# Redesigning a Helical Minibinder for a Bacterial MPN Domain

The most distinctive residue of this site is a proline, set in a loop near the C-terminal end of the target, and several side chains of the starting binder gather around it. The target is an MPN domain-containing protein from bacteria; the binder is a 65-residue minibinder. In the starting design, helices 1 and 4 of the binder supply nearly all the contacts.

Target sequence: MDIRTYGPRERLAGEGSSALSDKELLTLILSPGTQKAPCDQLAGQVLETWGSIRKIPGRRPAELANIAGLGHAKACRILAALELGRRSLDPELTGAPLSTAIDVYERFKALGRDQTESFVAVSVNSRNKLKDWWVIARGWESGVNIMPRQVFQLLTKEGAGRVIFVHNHPSGDPTPSKTDLVFTKRLLAAAKILDIQVLDHVIVSHNDYASIRELPDSGLEFT

Starting design: MPKTYAEVIEFFLELHKKVKSKEDKLKLVDDFLKKLDDPAFKAFISEEFIELLRNHFNRVKKKIQ

Modelled complex:
Amino acid sequence: MDIRTYGPRERLAGEGSSALSDKELLTLILSPGTQKAPCDQLAGQVLETWGSIRKIPGRRPAELANIAGLGHAKACRILAALELGRRSLDPELTGAPLSTAIDVYERFKALGRDQTESFVAVSVNSRNKLKDWWVIARGWESGVNIMPRQVFQLLTKEGAGRVIFVHNHPSGDPTPSKTDLVFTKRLLAAAKILDIQVLDHVIVSHNDYASIRELPDSGLEFT
Amino acid sequence: MPKTYAEVIEFFLELHKKVKSKEDKLKLVDDFLKKLDDPAFKAFISEEFIELLRNHFNRVKKKIQ
């Protein structure tokens, strides 16, 4: 194999799309490059500008086209590719409803394998199908480094009216801590004022889960 | 009667609301734990989900104690 021709396209064909980094995937989307800017350099600049591929969907082409060498056409190409990716995972076409805590666990159990605690908000429609989801915080420790204001600023901005909260316990024990319950109570109080339905708060671990809604005598009321 | 994971959880919660003493709550949990070993019940729920239910009821039991 000629080293001059071994790049993201060859890696995708030989190793599959999941083997490629975000930068390598963007490089393929932006191909071919220009004489002024190789497409791997453009891909790197796109990622550096927003820090994460997750921050790019929904932006206007003009925001991306400010990157030197990208231009309007390549900006539209990135946005179109990300939108197709989002649509390919549309719950109405592919996903089962998240109607019970076990459904939530099955959908998000990969989070239970993470070594770092993450706090996630999940938006569902009236049929409990997944609309969207967001990592609100990483390195979270039972509400220590996030405030309800941060959570509900995101939820109101995104138009999320029916929400499930999810986080993981890297320890492998999904039992809610006292701090988890106190934080959940604060979220429920804020949600009630904002007319946002909170359906559950589910804690996932490697091979187990706990639903705060399913625990008796918690003193917490979910919608 | 319950035939799904979710129905087991909801049935337990309904019965739990009707039980007041710590001793009766523990007995209710133990009855459900015992039921998870019943072969007739296992016919409706996968082994993976049975283990999740067992973990759930053990957590509830520990909280009551």

The proline is Pro216. Beside it lie the target's Asp217 and, in a short helix, Arg213 and Glu214. Further along, the target offers a strand (Asp208, Tyr209, Ala210) and a helix carrying Ile102, Tyr105, Glu106 and Lys109. The site therefore mixes greasy and aromatic surface with a good deal of negative charge.

Edits were tried in turn, each on the best design so far, called the baseline. Structures and verdicts on binding alike were computed, not measured, and whether any of these designs really binds is unknown.

## V60T

This mutant replaced Val60, on helix 4 of the binder, with threonine. It was far inferior to the baseline by the score, and the baseline stood. Val60 had rested against the target's Pro216. Threonine is close to valine in size but carries a polar hydroxyl, which probably suits a greasy contact with proline less well. The model did not place Thr60 reliably, so its new contacts cannot be read.

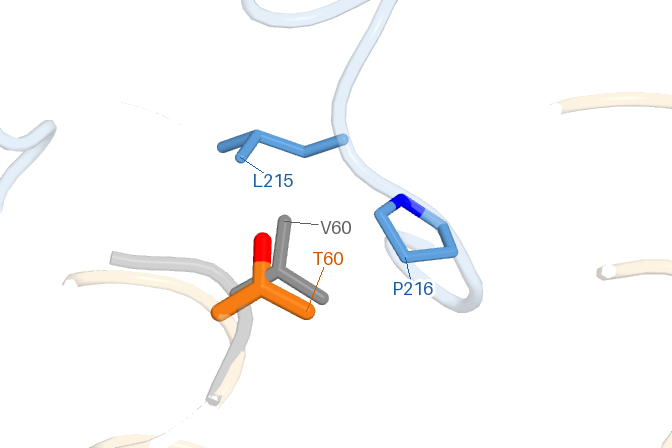
V60T, with the old side chain in gray, the new one in orange and the target's Leu215 and Pro216 in blue; the variant is laid onto the earlier design's pose. These views use one predicted model apiece and draw its polar contacts as dashes; some don't hold up in repeat predictions, and the text doesn't count them.

## Y5W and L52I

Two edits came together here: Tyr5 on helix 1 became tryptophan, and Leu52 on helix 4 became isoleucine. The mutant was predicted to diminish binding sharply, so neither edit was kept. Tyr5 had touched the target's Ile102 and Tyr209 and hydrogen-bonded to Tyr209. Leu52 had nestled against Tyr105, Asp208 and Tyr209. Neither replacement was modelled with confidence, and the pair alone cannot show which edit did the harm.

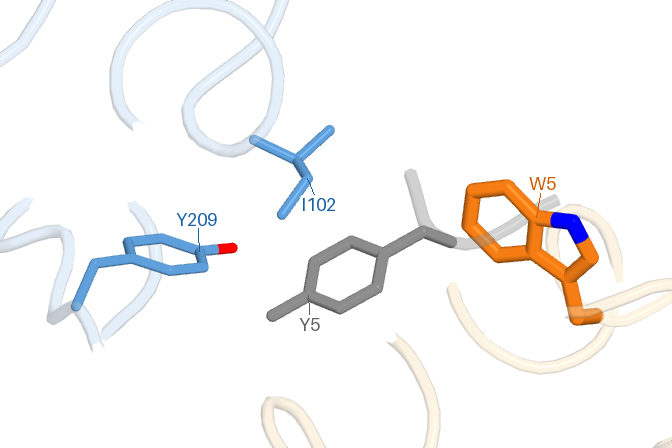
Y5W near the target's Ile102 and Tyr209, with the variant laid onto the earlier design's pose.

## Y5H and L13Q

On helix 1, Tyr5 became histidine and Leu13 became glutamine. By the score this mutant was inferior, and the baseline was unchanged. His5 kept the tyrosine's contacts with the target's Ile102 and Tyr209, including the hydrogen bond to Tyr209. Gln13 gained hydrogen bonds to the backbone of Arg213 and Glu214 but gave up Leu13's contact with Pro216. Elsewhere, the binder's Lys63 gained a hydrogen bond to the backbone of Asp217, while Glu10 lost its salt bridge with Arg213 and Phe12 lost its contact with Pro216. The lost contacts may have outweighed the new ones, though the two edits cannot be separated.

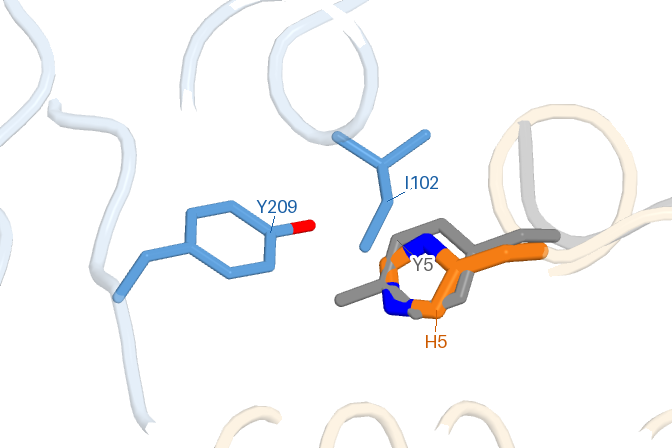
Y5H beside the target's Ile102 and Tyr209.

## I9V

Ile9, on helix 1, was shortened to valine. Binding was predicted to diminish, and isoleucine stayed. Both side chains touched the target's Glu214, and the binder's His16 even picked up a contact with Asp217. Valine is one carbon smaller, so it probably covers a little less of the surface.

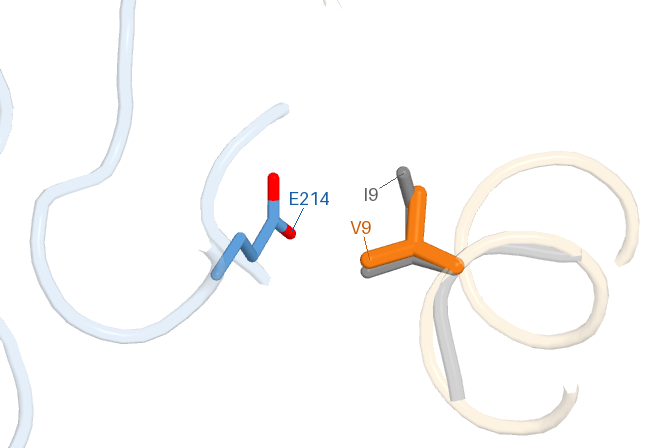
I9V beside the target's Glu214.

## L52I

This mutant made the helix 4 edit L52I by itself. It was far inferior by the score, and leucine remained in the baseline. Leu52 had lain against the target's Tyr105, Asp208 and Tyr209; Ile52 had no dependable placement. The two side chains have the same number of atoms but branch differently, so shape may matter at this spot. The result also shows that L52I was enough to spoil the earlier double mutant, leaving the effect of Y5W unknown.

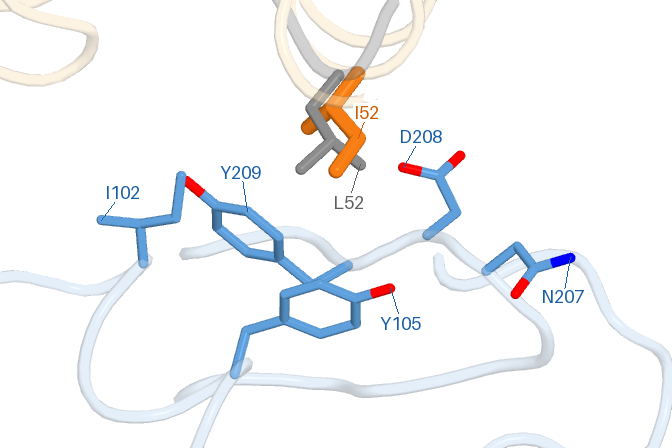
L52I among the target's Ile102, Tyr105, Asn207, Asp208 and Tyr209.

## H16G and N55R

His16 on helix 1 became glycine, and Asn55 on helix 4 became arginine. This mutant was predicted to diminish binding by a wide margin, and the baseline kept both original residues. His16 had sat against the target's Pro216, a contact that glycine, with no side chain, could hardly replace. Asn55 had touched Asp208 and hydrogen-bonded to it. An arginine might have been expected to pair with that acid, but the model gave no trustworthy position for it. Blame cannot be divided between the two edits.

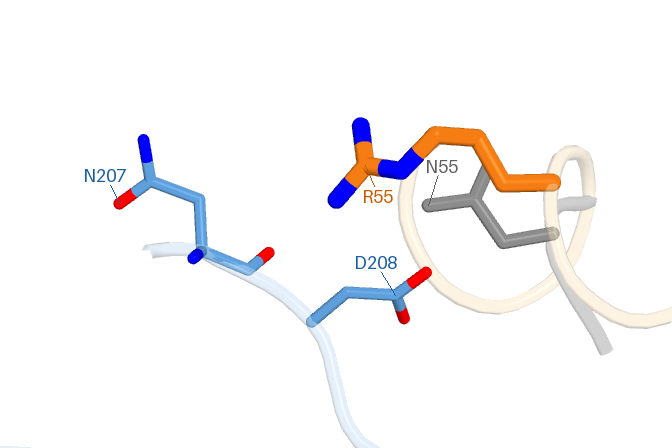
N55R near the target's Asn207 and Asp208, with the variant laid onto the earlier design's pose.

## F49Y

Phe49, on helix 4, became tyrosine, which amounts to adding one hydroxyl group. The mutant was superior by the score, and F49Y was carried forward into a new baseline. Phe49 had rested on the target's Ile102. Tyr49 kept that contact and added a hydrogen bond to Glu106. The likely reason for the gain is that the ring still covers the greasy residue while the hydroxyl satisfies a charged neighbor.

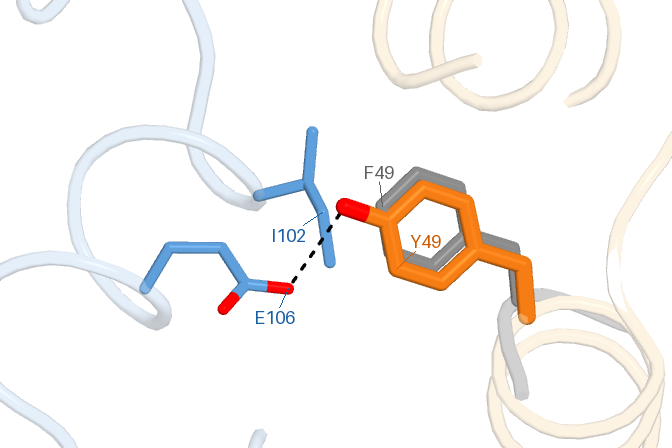
F49Y beside the target's Ile102 and Glu106.

## E48I and R59V

Working from the Tyr49 baseline, this mutant exchanged two charged residues of helix 4 for greasy ones: Glu48 for isoleucine and Arg59 for valine. By the score it was far inferior, and both charges stayed. Glu48 had an ambiguous position, close to the like-charged Glu106 of the target but in a salt bridge with Lys109. Arg59 formed a salt bridge with Asp208, hydrogen-bonded to the backbone of Tyr209 and touched Thr175 and Ala210. Valine cannot form that salt bridge, which may explain part of the loss, but the edits were not separated and neither new side chain was placed reliably.

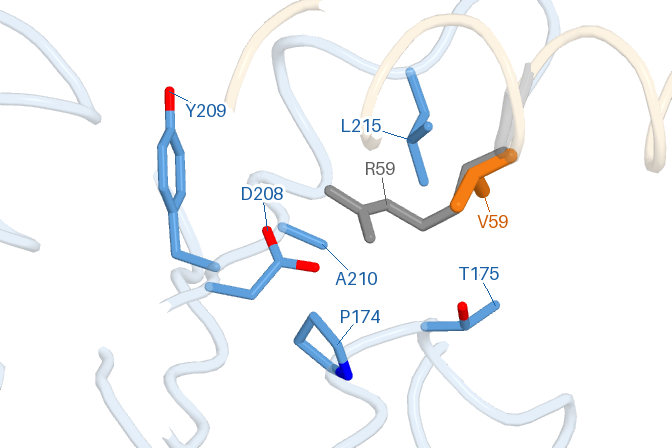
R59V among the target's Pro174, Thr175, Asp208, Tyr209, Ala210 and Leu215, with the variant laid onto the earlier design's pose.

## Y49K and N55L

The recently introduced Tyr49 was replaced by lysine, and Asn55 by leucine. Binding was predicted to diminish greatly, so the baseline held. Lys49 still touched the target's Ile102 but lost the hydrogen bond to Glu106, and no salt bridge with that acid took its place. Leu55 still touched Asp208 but, being greasy, could not keep asparagine's hydrogen bond. The binder's Ala6 also lost Thr100, and Glu48 lost its salt bridge with Lys109, while Leu52 gained Ile102. Lost polar partners are a plausible cause, shared between the edits in unknown proportion.

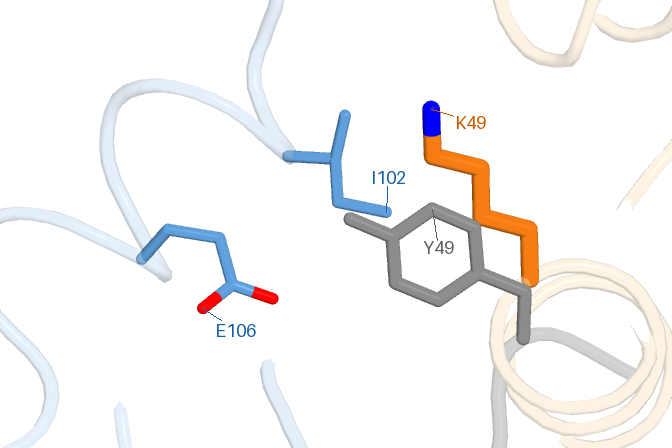
Y49K beside the target's Ile102 and Glu106.

## L52A

Leu52 was tested again, this time cut back to alanine. The mutant was far inferior by the score, and leucine stayed once more. In the baseline's model at this stage, Leu52 leaned on the target's Tyr105. Alanine is much smaller and probably leaves that surface poorly covered, although its own position was uncertain. Together with L52I, this suggests that both the size and the shape of leucine count here.

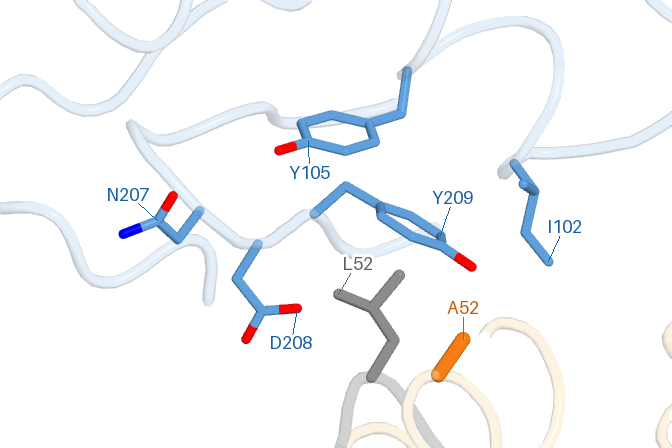
L52A among the target's Ile102, Tyr105, Asn207, Asp208 and Tyr209.

## I9R and H16E

Two helix 1 residues became charged: Ile9 changed to arginine and His16 to glutamate. This mutant was predicted to diminish binding severely, and neither edit was adopted. Ile9 had touched the target's Glu214, and His16 had touched Pro216. Arginine at position 9 could in principle have paired with Glu214, but neither new side chain settled into a reliable position. Glutamate may be unwelcome so near the target's Asp217, since like charges repel; the double edit leaves this unproven.

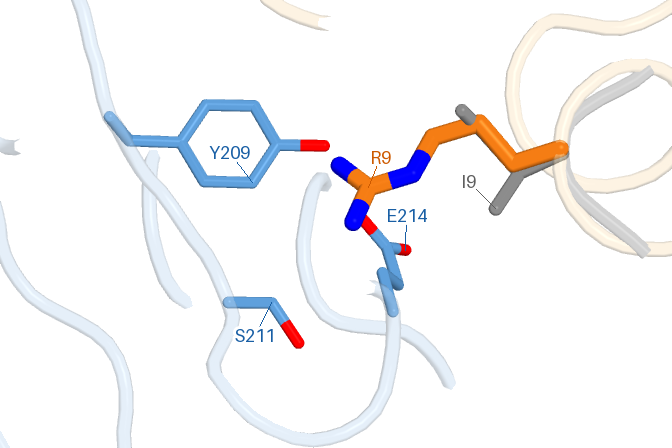
I9R near the target's Tyr209, Ser211 and Glu214, with the variant laid onto the earlier design's pose.

## P2D and L13Y

Pro2, at the start of helix 1, became aspartate, and Leu13, further along it, became tyrosine. The result was far inferior by the score, and the baseline did not change. Pro2 had only grazed the target's Ile102 and Asp103, and Asp2 held no lasting contact. Tyr13 kept leucine's contacts with Glu214 and Pro216. Around them, the binder's Tyr49 gained a contact with Glu106, while Phe12 lost Pro216. These modest shifts do not account for so large a drop.

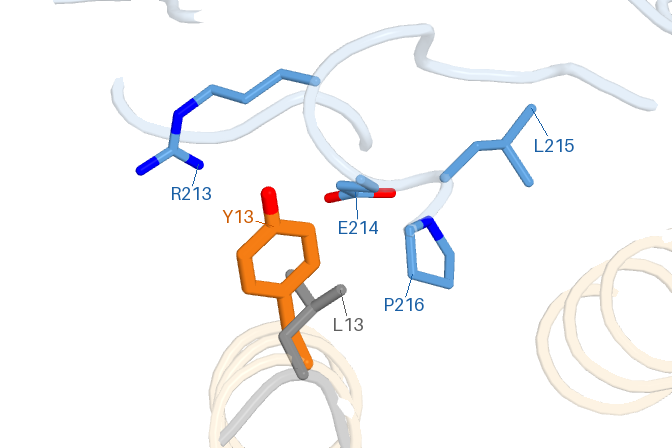
L13Y among the target's Arg213, Glu214, Leu215 and Pro216.

## R59W

Arg59, on helix 4, became tryptophan, with no other edit. Binding was predicted to diminish strongly, and arginine was retained. The baseline residue held its salt bridge with the target's Asp208, its hydrogen bond to the backbone of Tyr209, and its contacts with Thr175 and Ala210. Tryptophan is large but uncharged, so it cannot replace the salt bridge, and it was not placed with confidence. Valine had failed to help here too, though in company with E48I.

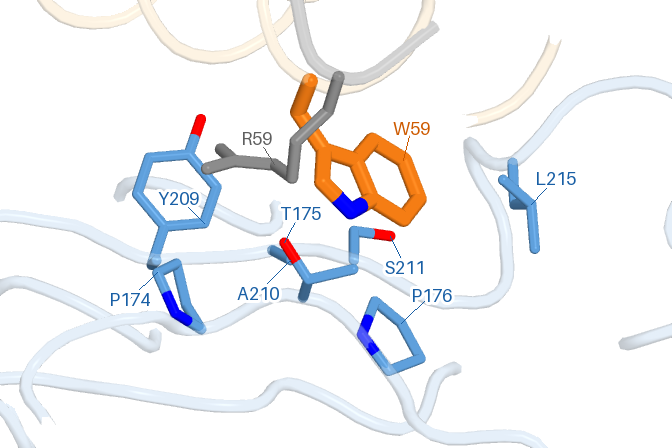
R59W among the target's Pro174, Thr175, Pro176, Tyr209, Ala210, Ser211 and Leu215.

## H16Y and E47P

His16 on helix 1 became tyrosine, and Glu47 on helix 4 became proline. This mutant was superior by the score, and both edits passed into a new baseline. Tyr16 kept histidine's contact with the target's Pro216 and added Asp217, which it both touched and hydrogen-bonded. Position 47 made no lasting contact with the target before or after. The binder's Tyr49 also gained a contact with Glu106, while Phe12 lost Pro216. The new hydrogen bond is a reasonable explanation, but E47P was never tested apart from it and may have contributed.

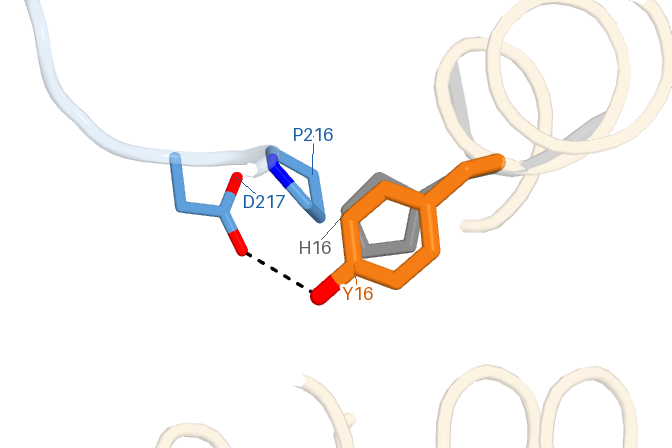
H16Y beside the target's Pro216 and Asp217.

## A6S and D38N

Ala6 on helix 1 became serine, and Asp38, in a loop, became asparagine. By the score the mutant was level with the baseline, which was left as it was. Ser6 kept alanine's contact with the target's Thr100 and added a hydrogen bond to it. Position 38 did not engage the target in either form. The contacts do not explain why the extra hydrogen bond brought no predicted benefit.

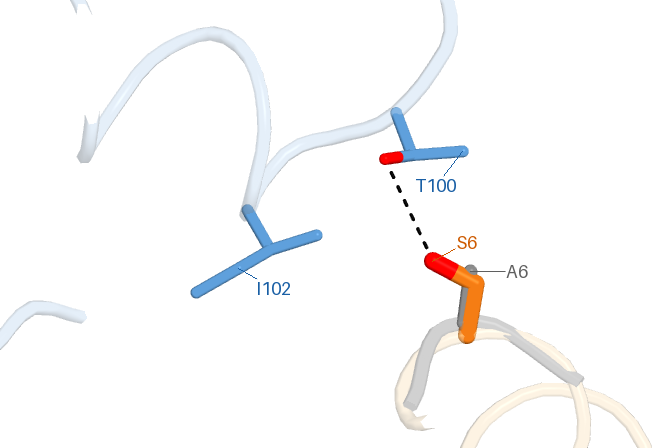
A6S beside the target's Thr100 and Ile102.

## Y5H and A6S

Histidine returned at position 5, now paired with serine at position 6. The mutant was inferior by the score, and the baseline kept Tyr5 and Ala6. His5 still touched the target's Ile102 but lost both the contact and the hydrogen bond with Tyr209. Ser6 again touched and hydrogen-bonded to Thr100. Since A6S had made no difference when paired with D38N, the loss more probably came from Y5H.

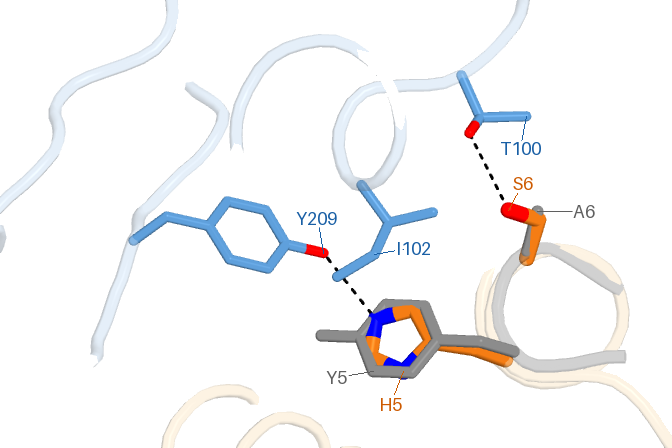
Y5H and A6S beside the target's Thr100, Ile102 and Tyr209.

## The final design

The best design is the baseline that emerged from H16Y and E47P, which also carries F49Y. It was far superior to the starting design by the score, and its interface was modelled with confidence.

Final design: MPKTYAEVIEFFLELYKKVKSKEDKLKLVDDFLKKLDDPAFKAFISPEYIELLRNHFNRVKKKIQ

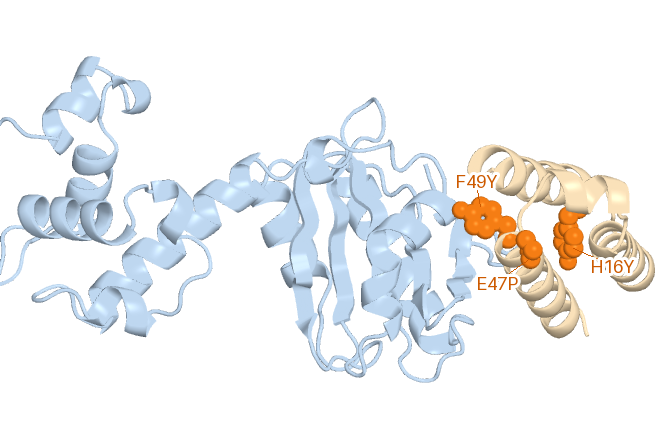
The whole final complex, with the target in pale blue, the binder in pale orange, and the side chains that differ from the start as orange spheres.

## What this target wants from a binder

The predictions favor two binder helices that combine greasy cover with well-placed polar groups. On helix 4, position 52 wants leucine: isoleucine and alanine were each far inferior on their own. Position 59 wants arginine, facing the target's Asp208, and tryptophan alone was a poor substitute. Position 60 favors valine over threonine against Pro216. Position 49 wants an aromatic ring with a hydroxyl, able to cover Ile102 and reach Glu106. Asparagine is the safer choice at position 55, though both of its replacements were tested alongside other edits.

On helix 1, position 9 favors isoleucine over the slightly smaller valine. Tyrosine looks best at position 5, where both histidine mutants were inferior, though each carried a second edit. Position 16 appears to suit tyrosine, which can meet Pro216 and Asp217 together, with the reservation that E47P came with it. Leucine is favored at position 13, again only from paired edits. Position 6 seems tolerant of alanine or serine.

What to avoid follows from the same pattern: trimming or reshaping the greasy contacts, removing the arginine that faces Asp208, and assuming that any added charge or hydrogen bond will help. Glu10, Lys25, His56 and Lys63 also touch the target in the final model, but they were never changed, so their importance remains untested.